# Side-chain changes in a minibinder for a PTS EIIA domain

The binder covered a patch of β-strands and loops, edged by short helices, on a PTS EIIA type-1 domain-containing protein from Bacillaceae. This surface mixed exposed hydrophobic side chains with polar and charged ones.

Target sequence: MNQRNHLSVLSPFSGRVRNLAEAPKTKFARKMLGEGIGVEPTEGRATSPVNGEVVQVFPTKHAVTIATDSNVELMIQVGMESNELEGKGFQVHVKEKDQVKKGDPLITFDVDLLKNNLTSILSPVVVVNPNKIKEIHYTDVTNAKHNQTILYDVELAADGDSME

Starting binder, 86 residues: MEEEFEEKIEELAEELIELAKNLDEYNYKEYAKEQAKKIRKAIKKEDRDEDEVAKLIYDELEEYDGEDSRKARNFFIFIIMQYFDD

In silico complex, binder last:
């Protein structure tokens, strides 16, 4: 029944699922963080993939980081190099220390603006503290719907929460 | 391995954390450009692979807890993707 500590990460975006290796300028980042995936959004919204606390909102409003109760930190970034827009076309609906649930709005954005100004709209959904988790099991799905499709499952180390 | 190299990595990580405390939408790009230059200079001096140095800096940043380290890690990802990844 409850055999492992698992966290299911829902897609924040609707769109095509791609490995981050397919995006430009990710070689060094993938070395630091491991393999990752993202979604090329077809709709201008990003919703929370997990229940947790907003622990960072980027100054340029293109990315947020959420930490779960199990200490998994997820960064959701809209587009590649999207900080170059300096906030234009983004609206953030959360602030640091907010509690969020799966499906809560995080960022809305102008998809056409991004397509016209960015080299890639691939939008990463990545664990930024990978040294603190056991394993990630990525989806085979190639098309995601926000707040419905599981992008990946994070497997946590067995610990004391089984002792309650 | 080398004491001087390890100290350089620690210094770079600490500086990133200090800068991250004051990042805003106006200074983000200029600070990133300045830090990229420092990191490239350190890489060249040590005659090491850029991706190896980047990983070492990120690992050093991960040894700190809290908001400042989190902000510094995200800032460093931006620096790497903007100026090193291609």
């Amino acid at each position: 029944m409850n055999q492992r500590n698992h966290l299911s990460v829902l897609s924040p975006f609707s769109g095509r699922v791609r490995n981050l290796a397919e995006a430009p300028k990710t070689k060094f980042a993938r070395k630091m963080l491991g393999e990752g995936i993202g979604v090329e959004p077809t709709e201008g919204r990003a919703t929370s993939p997990v229940n947790g606390e907003v622990v960072q909102v980027f100054p340029t409003k293109h990315a947020v980081t959420i930490a779960t109760d199990s200490n998994v930190e997820l960064m959701i970034q809209v587009g590649m190099e999207s900080n170059e827009l300096e906030g234009k076309g983004f609206q953030v609906h959360v602030k640091e220390k907010d509690q969020v649930k799966k499906g809560d709005p995080l960022i809305t954005f102008d998809v056409d603006l991004l397509k016209n100004n960015l080299t890639s709209i691939l939008s990463p959904v990545v664990v930024v503290n990978p040294n603190k988790i056991k394993e990630i099991h990525y989806t085979d799905v190639t098309n995601a719907k926000h707040n419905q499709t599981i992008l990946y499952d994070v497997e946590l180390a067995a610990d004391g929460d089984s002792m309650e | 391995m080398e004491e001087e190299f390890e100290e350089k990595i620690e210094e770079l990580a600490e500086e990133l954390i200090e800068l991250a405390k004051n990042l805003d939408e106006y200074n983000y790009k200029e600070y990133a450009k300045e830090q990229a230059k420092k990191i490239r200079k350190a890489i060249k001096k040590e005659d090491r692979d850029e991706d190896e140095v980047a990983k070492l800096i990120y690992d050093e940043l991960e040894e700190y807890d809290g908001e400042d380290s989190r902000k510094a890690r995200n800032f460093f990802i931006f620096i790497i993707m903007q100026y090193f990844d291609d």

All structures and outcomes were computed rather than measured, with effects on binding inferred from models of the complex. Each step altered the best design so far, called the reference, and every change was to the binder.

## Step 1: Tyr28Phe, Tyr58Lys and Asn74Ala

Tyr28Phe, Tyr58Lys and Asn74Ala yielded a binder predicted to grip the target far more firmly than the starting design. In helix 2, Phe28 added target Thr60 to its packing on Phe58 and Pro59. In helix 3, Lys58 lay against target Met32 and Pro130, giving up the tyrosine's hydrogen bond to the Val128 backbone. In helix 4, Ala74 traded a hydrogen bond with target Gln56 for packing on Phe58 and Thr65, perhaps letting the helix sit closer. No change could be credited alone, and all three entered the new reference.

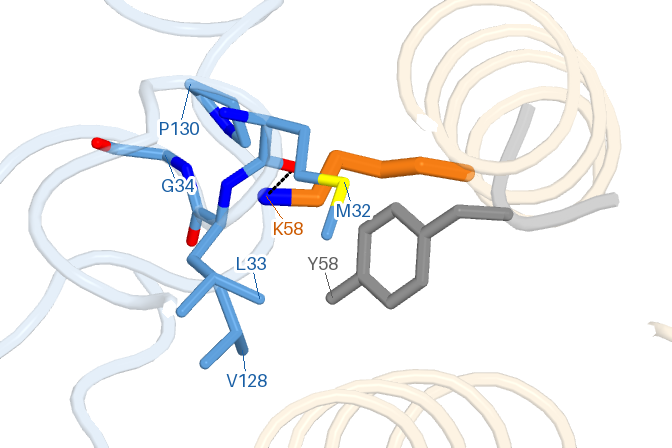
Tyr58Lys near target Met32, Val128 and Pro130, with the old side chain gray, the new one orange and target residues blue. Each close-up shows one of several predicted models, with close polar atoms joined by dashes; the text goes by what most predictions agree on, which may be fewer bonds.

## Step 2: Arg70Phe and Ala74Leu

With Arg70Phe and Ala74Leu, predicted binding came out far weaker than for the reference. Phe70 still touched target Val55 but could not reproduce the arginine's salt bridge to Glu73 or hydrogen bond to Asn71. Leu74 lay on target Val55 and Gln56 instead of Phe58 and Thr65, suggesting that it was too bulky for the alanine's place. The pair was discarded.

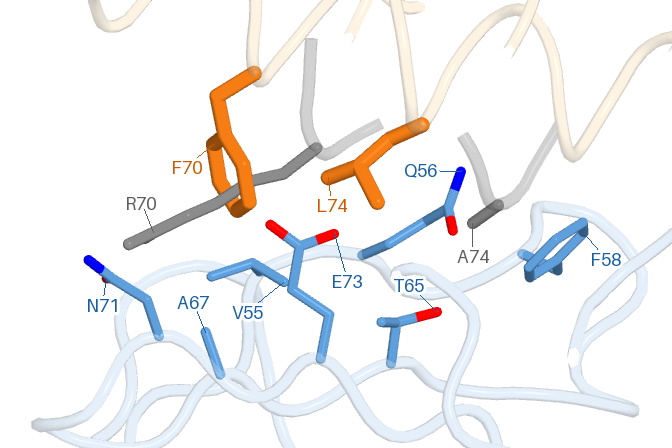
Arg70Phe and Ala74Leu beside target Val55, Gln56, Phe58 and Glu73.

## Step 3: Ala74Pro and Asp85Gly

Versus the reference, the Ala74Pro and Asp85Gly variant was predicted to bind about equally well. The compact proline preserved the packing on target Phe58 and Thr65 and reached Met75. In the binder's tail, Gly85 lost the aspartate's contact with target Lys25, apparently at little cost. Neither change was kept.

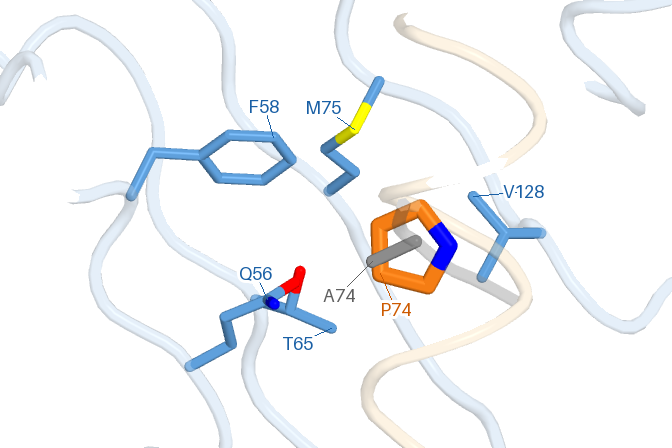
Ala74Pro among target Phe58, Thr65 and Met75.

## Step 4: Phe28Tyr and Met81Gln

Phe28Tyr and Met81Gln raised predicted binding above that of the reference. Met81, in helix 4, had rested on target Phe28, whereas Gln81 packed on Leu33 and hydrogen-bonded to His62 and Gln77, polar partners well suited to an amide. The restored Tyr28 lay against target Gln56 and Pro59.

The binder also shifted, bringing its Lys58 into a hydrogen bond with the target's Val128 backbone and its Asp65 into a salt bridge with target Lys132. The gain may therefore have been spread across the interface. This design became the reference.

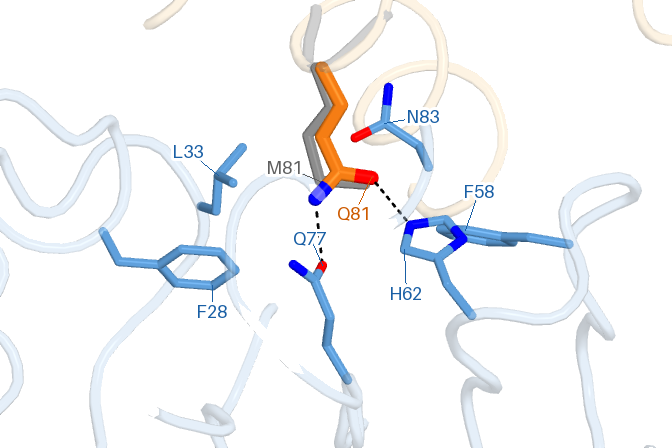
Met81Gln near target Leu33, His62 and Gln77, with the old binder laid onto the new pose.

## Step 5: Glu62Leu and Phe76Ile

The main effect of Glu62Leu with Phe76Ile was to weaken the modelled interaction. Glu62, in helix 3, had hydrogen-bonded to both the side chain and backbone of target Asn131. Leucine packed there but retained only a bond through its own backbone, a plausible source of the loss. Position 76 had no stable target contact with either residue, though an indirect effect remained possible. The reference stood.

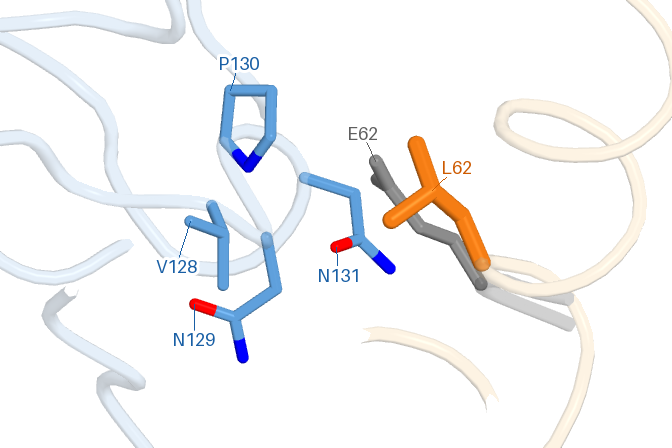
Glu62Leu against target Asn129, Pro130 and Asn131.

## Step 6: Asp51Glu, Arg70Met and Asp86Asn

Asp51Glu, Arg70Met and Asp86Asn gave a binder expected to hold the target less firmly than the reference. In helix 3, Glu51 lay on target Phe28 and Lys31, without the aspartate's salt bridge to Arg30. Met70 preserved the arginine's packing but not its hydrogen bond to target Asn71, and the terminal Asn86 lost a salt bridge to target Lys27. These polar losses may have added up, and the changes were dropped.

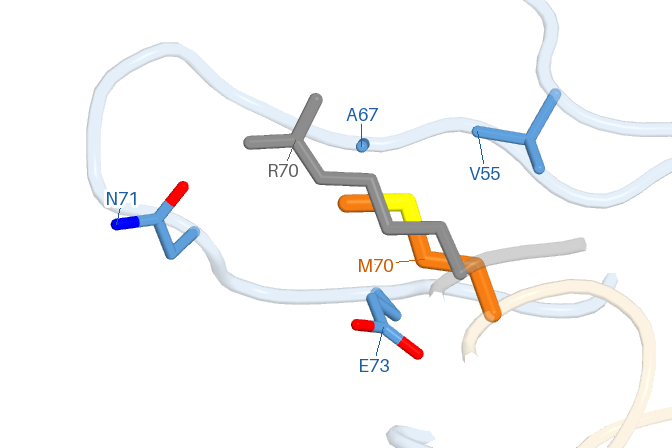
Arg70Met beside target Val55, Ala67, Asn71 and Glu73.

## Step 7: Asp51Asn, Asp65Lys and Ile80Met

With Asp51Asn, Asp65Lys and Ile80Met, computed binding was weaker than for the reference. Neutralizing position 51 and reversing the charge at loop position 65 removed salt bridges to target Arg30 and Lys132, respectively. Met80 packed on target Phe28 and Met32 rather than Lys27 and Leu33, and the binder shifted. Poorer charge pairing was a likely contributor, and the variant was set aside.

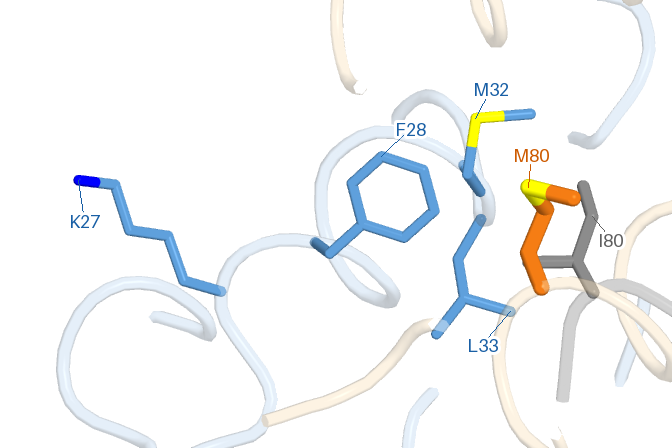
Ile80Met among target Lys27, Phe28, Met32 and Leu33.

## Step 8: Lys29Gln and Gln81Met

Against the reference, the Lys29Gln and Gln81Met variant was predicted to bind worse. Gln29 touched target Pro59 as the lysine had. Met81 packed on target Leu33, Phe58, His62 and Met75 but could not replace the hydrogen bonds to His62 and Gln77. Together with step 4, this suggested that polar pairing mattered more here than added hydrophobic contact, although neither step isolated position 81. Both changes were rejected.

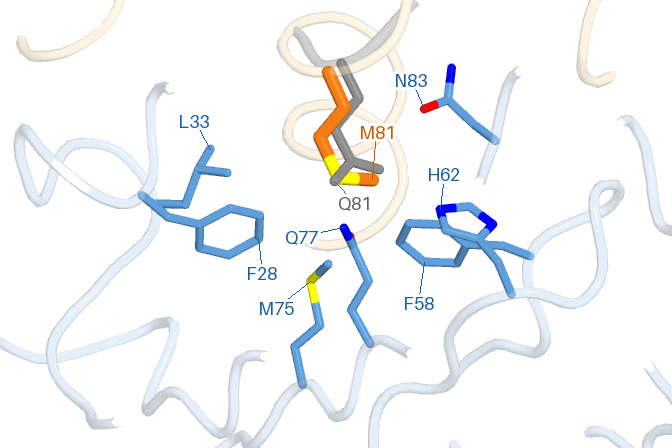
Gln81Met among target Leu33, Phe58, His62, Met75 and Gln77.

## Step 9: Glu62Tyr and Arg73Met

Glu62Tyr and Arg73Met sent predicted binding far below that of the reference. Tyr62 rested on target Asn131 and Lys132 without the glutamate's hydrogen bonds. In helix 4, Met73 only grazed target Glu73, with which the arginine had formed a salt bridge. Losing polar anchors on both helices probably explained the drop, and the reference was retained.

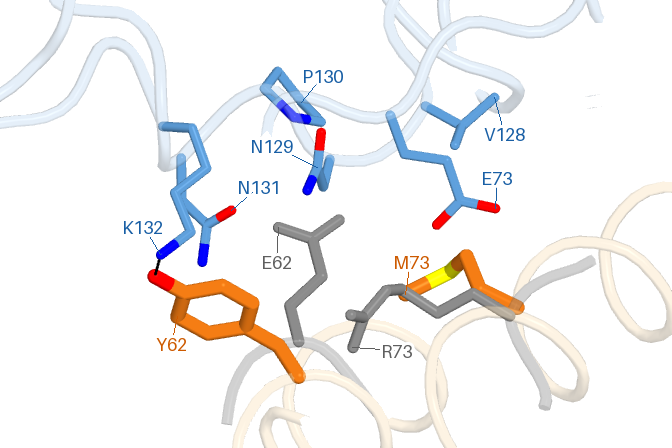
Glu62Tyr and Arg73Met near target Glu73, Asn131 and Lys132.

## Step 10: Ile79Ala, Ile80Tyr and Asp86Asn

Ile79Ala, Ile80Tyr and Asp86Asn left the modelled interaction essentially unchanged. Position 79 had no lasting target contact before or after, and Tyr80 exchanged packing on target Lys27 and Leu33 for Met32. Asn86 lost the bridge to target Lys27 but also removed a negative charge near Glu81, effects that may have cancelled. None was adopted.

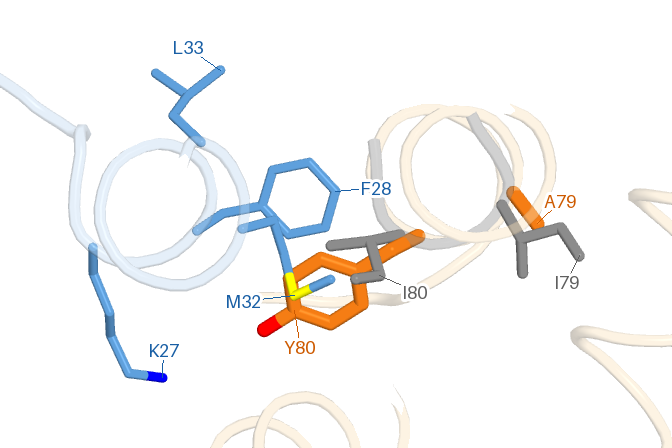
Ile80Tyr and Ile79Ala with target Lys27, Met32 and Leu33.

## Step 11: Asp51Glu, Glu67Arg and Arg70Met

Asp51Glu, Glu67Arg and Arg70Met produced a binder predicted to grip about as firmly as the reference. Unlike in step 6, Glu51 kept the bridge to target Arg30. In helix 4, Arg67 replaced a bridge to target Lys97 with bridges to Glu53 and Glu96 and hydrogen bonds to the Val54 and Val55 backbone. These may have offset its repulsion from Lys97 and the bond to target Asn71 that Met70 again lacked. The reference stayed in place.

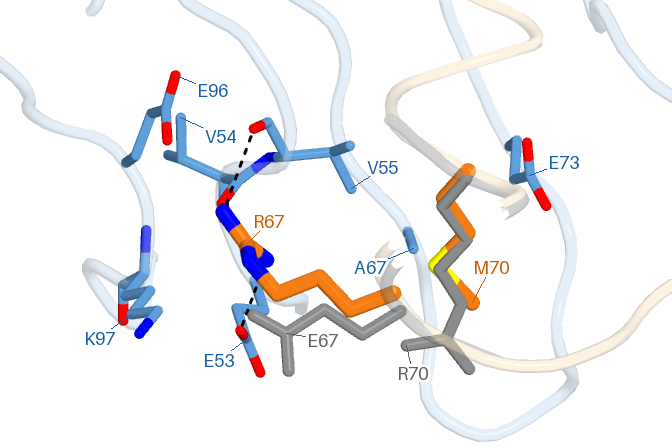
Arg70Met and Glu67Arg near target Glu53, Val55, Glu96 and Lys97.

## Step 12: Arg73Met and Ala74Met

With Arg73Met and Ala74Met, predicted binding fell far short of the reference. The salt bridge to target Glu73 was lost from position 73, and although binder Arg70 formed one instead, this apparently did not compensate. Met74 touched target Gln56 and Thr65, but both it and binder Ile77 lost contact with target Phe58, consistent with a long side chain propping the helix away. The pair was discarded.

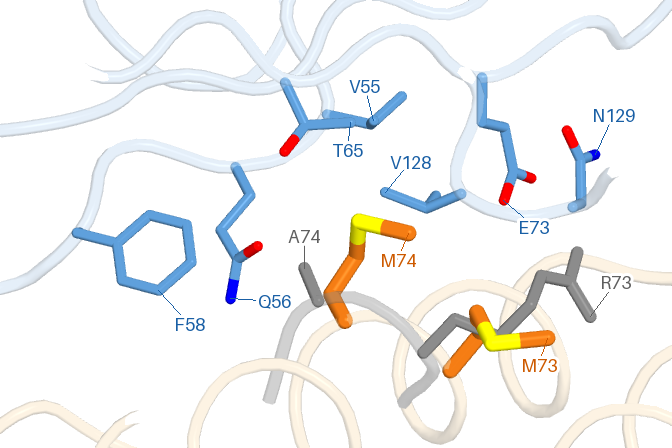
Ala74Met and Arg73Met beside target Gln56, Phe58, Thr65 and Glu73.

## Step 13: Glu62Tyr, Arg70Asp and Asp85Ile

Relative to the reference, the Glu62Tyr, Arg70Asp and Asp85Ile variant was expected to bind far worse. Tyr62 hydrogen-bonded to target Glu73 instead of Asn131. The short Asp70 paired with target Lys97 but abandoned the arginine's packing on Val55, Ala67 and Glu73. Ile85 lost only marginal contacts, so the other two changes were the likelier causes. None was carried forward.

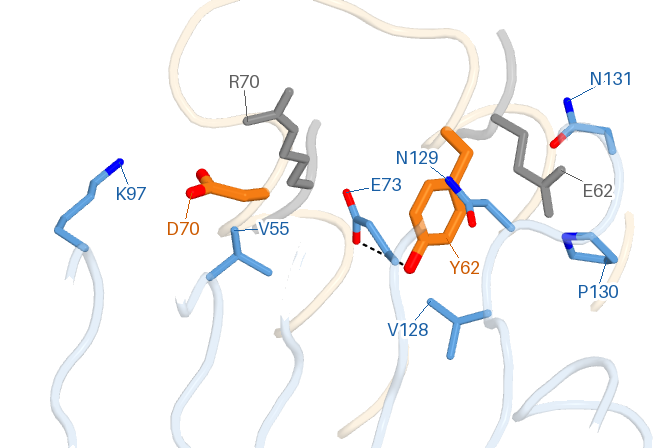
Glu62Tyr and Arg70Asp near target Val55, Glu73, Lys97 and Asn131.

## Step 14: Glu67Leu and Lys71Glu

Glu67Leu and Lys71Glu brought predicted binding sharply down from the reference. Leu67 exchanged the salt bridge to target Lys97 for packing on Val55. One helical turn along, Glu71 placed a negative charge beside target Glu96, the lysine's former partner. Turning attraction into repulsion probably compounded the lost bridge, and the changes were rejected.

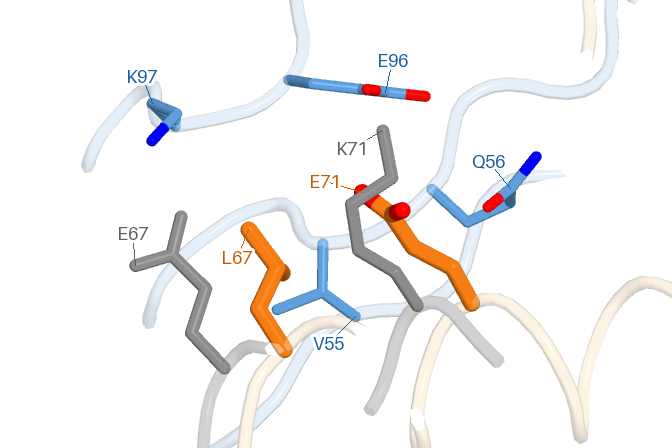
Lys71Glu and Glu67Leu beside target Val55, Glu96 and Lys97.

## Step 15: Arg70Lys, Asp85Ser and Asp86Gly

Arg70Lys, Asp85Ser and Asp86Gly had little net effect on the modelled interaction. Lysine, also long and positive, reproduced the arginine's packing and its hydrogen bond to target Asn71. Ser85 formed a backbone hydrogen bond to target Lys27, while Gly86 gave up the salt bridge there, again suggesting a tolerant tail. The reference was unchanged.

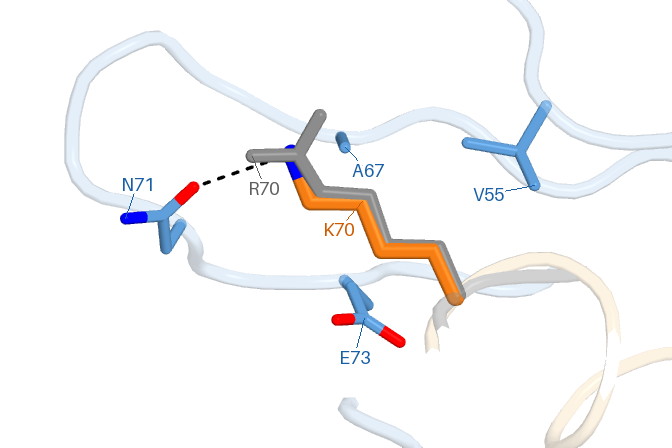
Arg70Lys against target Val55, Ala67, Asn71 and Glu73.

## Step 16: Glu62Leu, Arg70Met and Ile80Tyr

Glu62Leu, Arg70Met and Ile80Tyr yielded a binder predicted to grip less firmly than the reference. Leu62 and Met70 preserved packing but lost hydrogen bonds to target Asn131 and Asn71, respectively. Tyr80 moved onto target Met32, and the binder shifted. Since Met70 and Tyr80 had each appeared in neutral variants, suspicion fell mainly on Leu62. The variant was dropped.

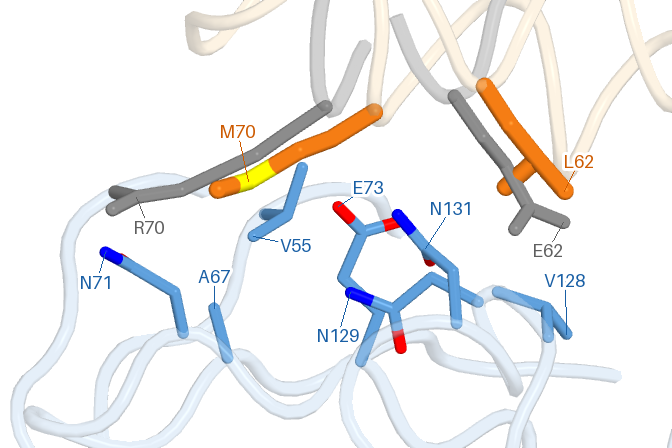
Arg70Met and Glu62Leu near target Val55, Asn71, Asn129 and Asn131.

## Step 17: Tyr28Asn, Ile77Tyr and Phe78Thr

With Tyr28Asn, Ile77Tyr and Phe78Thr, computed binding came out far weaker than for the reference. Asn28 no longer reached target Gln56 or Pro59. Of the isoleucine's target partners, Phe58, Met75 and Val128, Tyr77 kept only Met75, while Thr78 touched His62 instead of Phe58 and Pro59. The binder shifted, probably because its hydrophobic packing had been dismantled, and the changes were discarded.

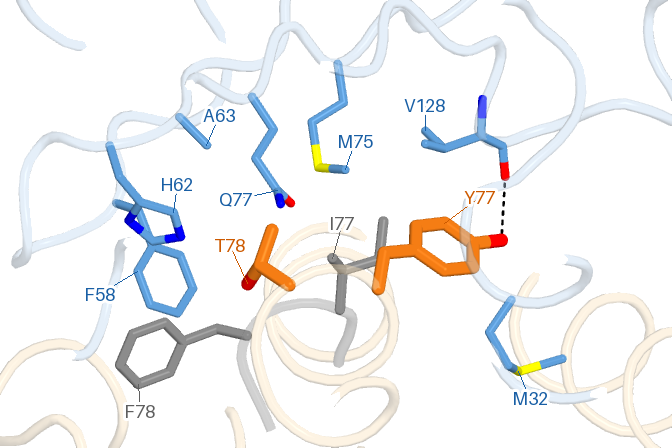
Ile77Tyr and Phe78Thr among target Phe58, His62, Met75 and Val128.

## The resulting design

The best design was that of step 4, which differed from the start by Tyr58Lys, Asn74Ala and Met81Gln. It was predicted to bind far better than the starting binder, with a confidently modelled interface.

Final sequence: MEEEFEEKIEELAEELIELAKNLDEYNYKEYAKEQAKKIRKAIKKEDRDEDEVAKLIKDELEEYDGEDSRKARAFFIFIIQQYFDD

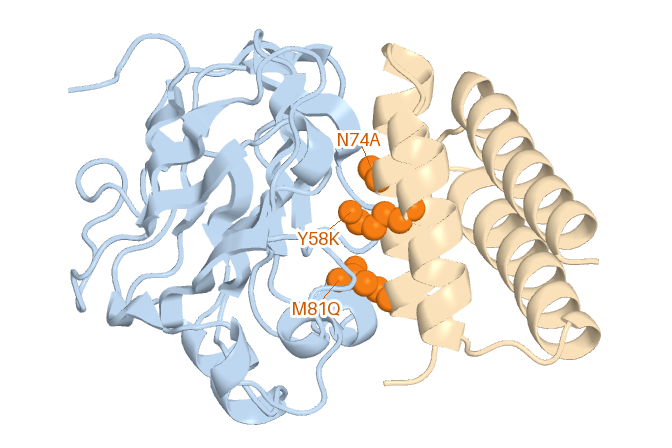
The final complex, with the target pale blue, the binder pale orange and side chains that differ from the start as orange spheres.

## What the target wants from a binder

Because changes were made in groups, preferences at single positions remained inferences. The predictions favored a hydrophobic center around target Phe58, Pro59 and Met75, covered by an aromatic residue at binder position 28, a compact one at 74, and Ile77 and Phe78. Beside it, they favored Gln81 for hydrogen bonding to target His62 and Gln77, and Lys58 near the target's Val128 backbone.

Around that center, they favored polar partners: binder Glu62 for target Asn131, Arg73 for target Glu73, Lys71 for target Glu96, and acidic residues at binder positions 51 and 65 for target Arg30 and Lys132. Binder position 70 suited a long, flexible side chain such as arginine or lysine, and 67 accepted either charge when it found a partner. Positions 79, 80, 85 and 86 appeared more forgiving.

The predictions argued against leucine or methionine at binder position 74, phenylalanine or aspartate at 70, a negative charge at 71, and hydrophobic replacements for the polar side chains at 62, 73 and 81.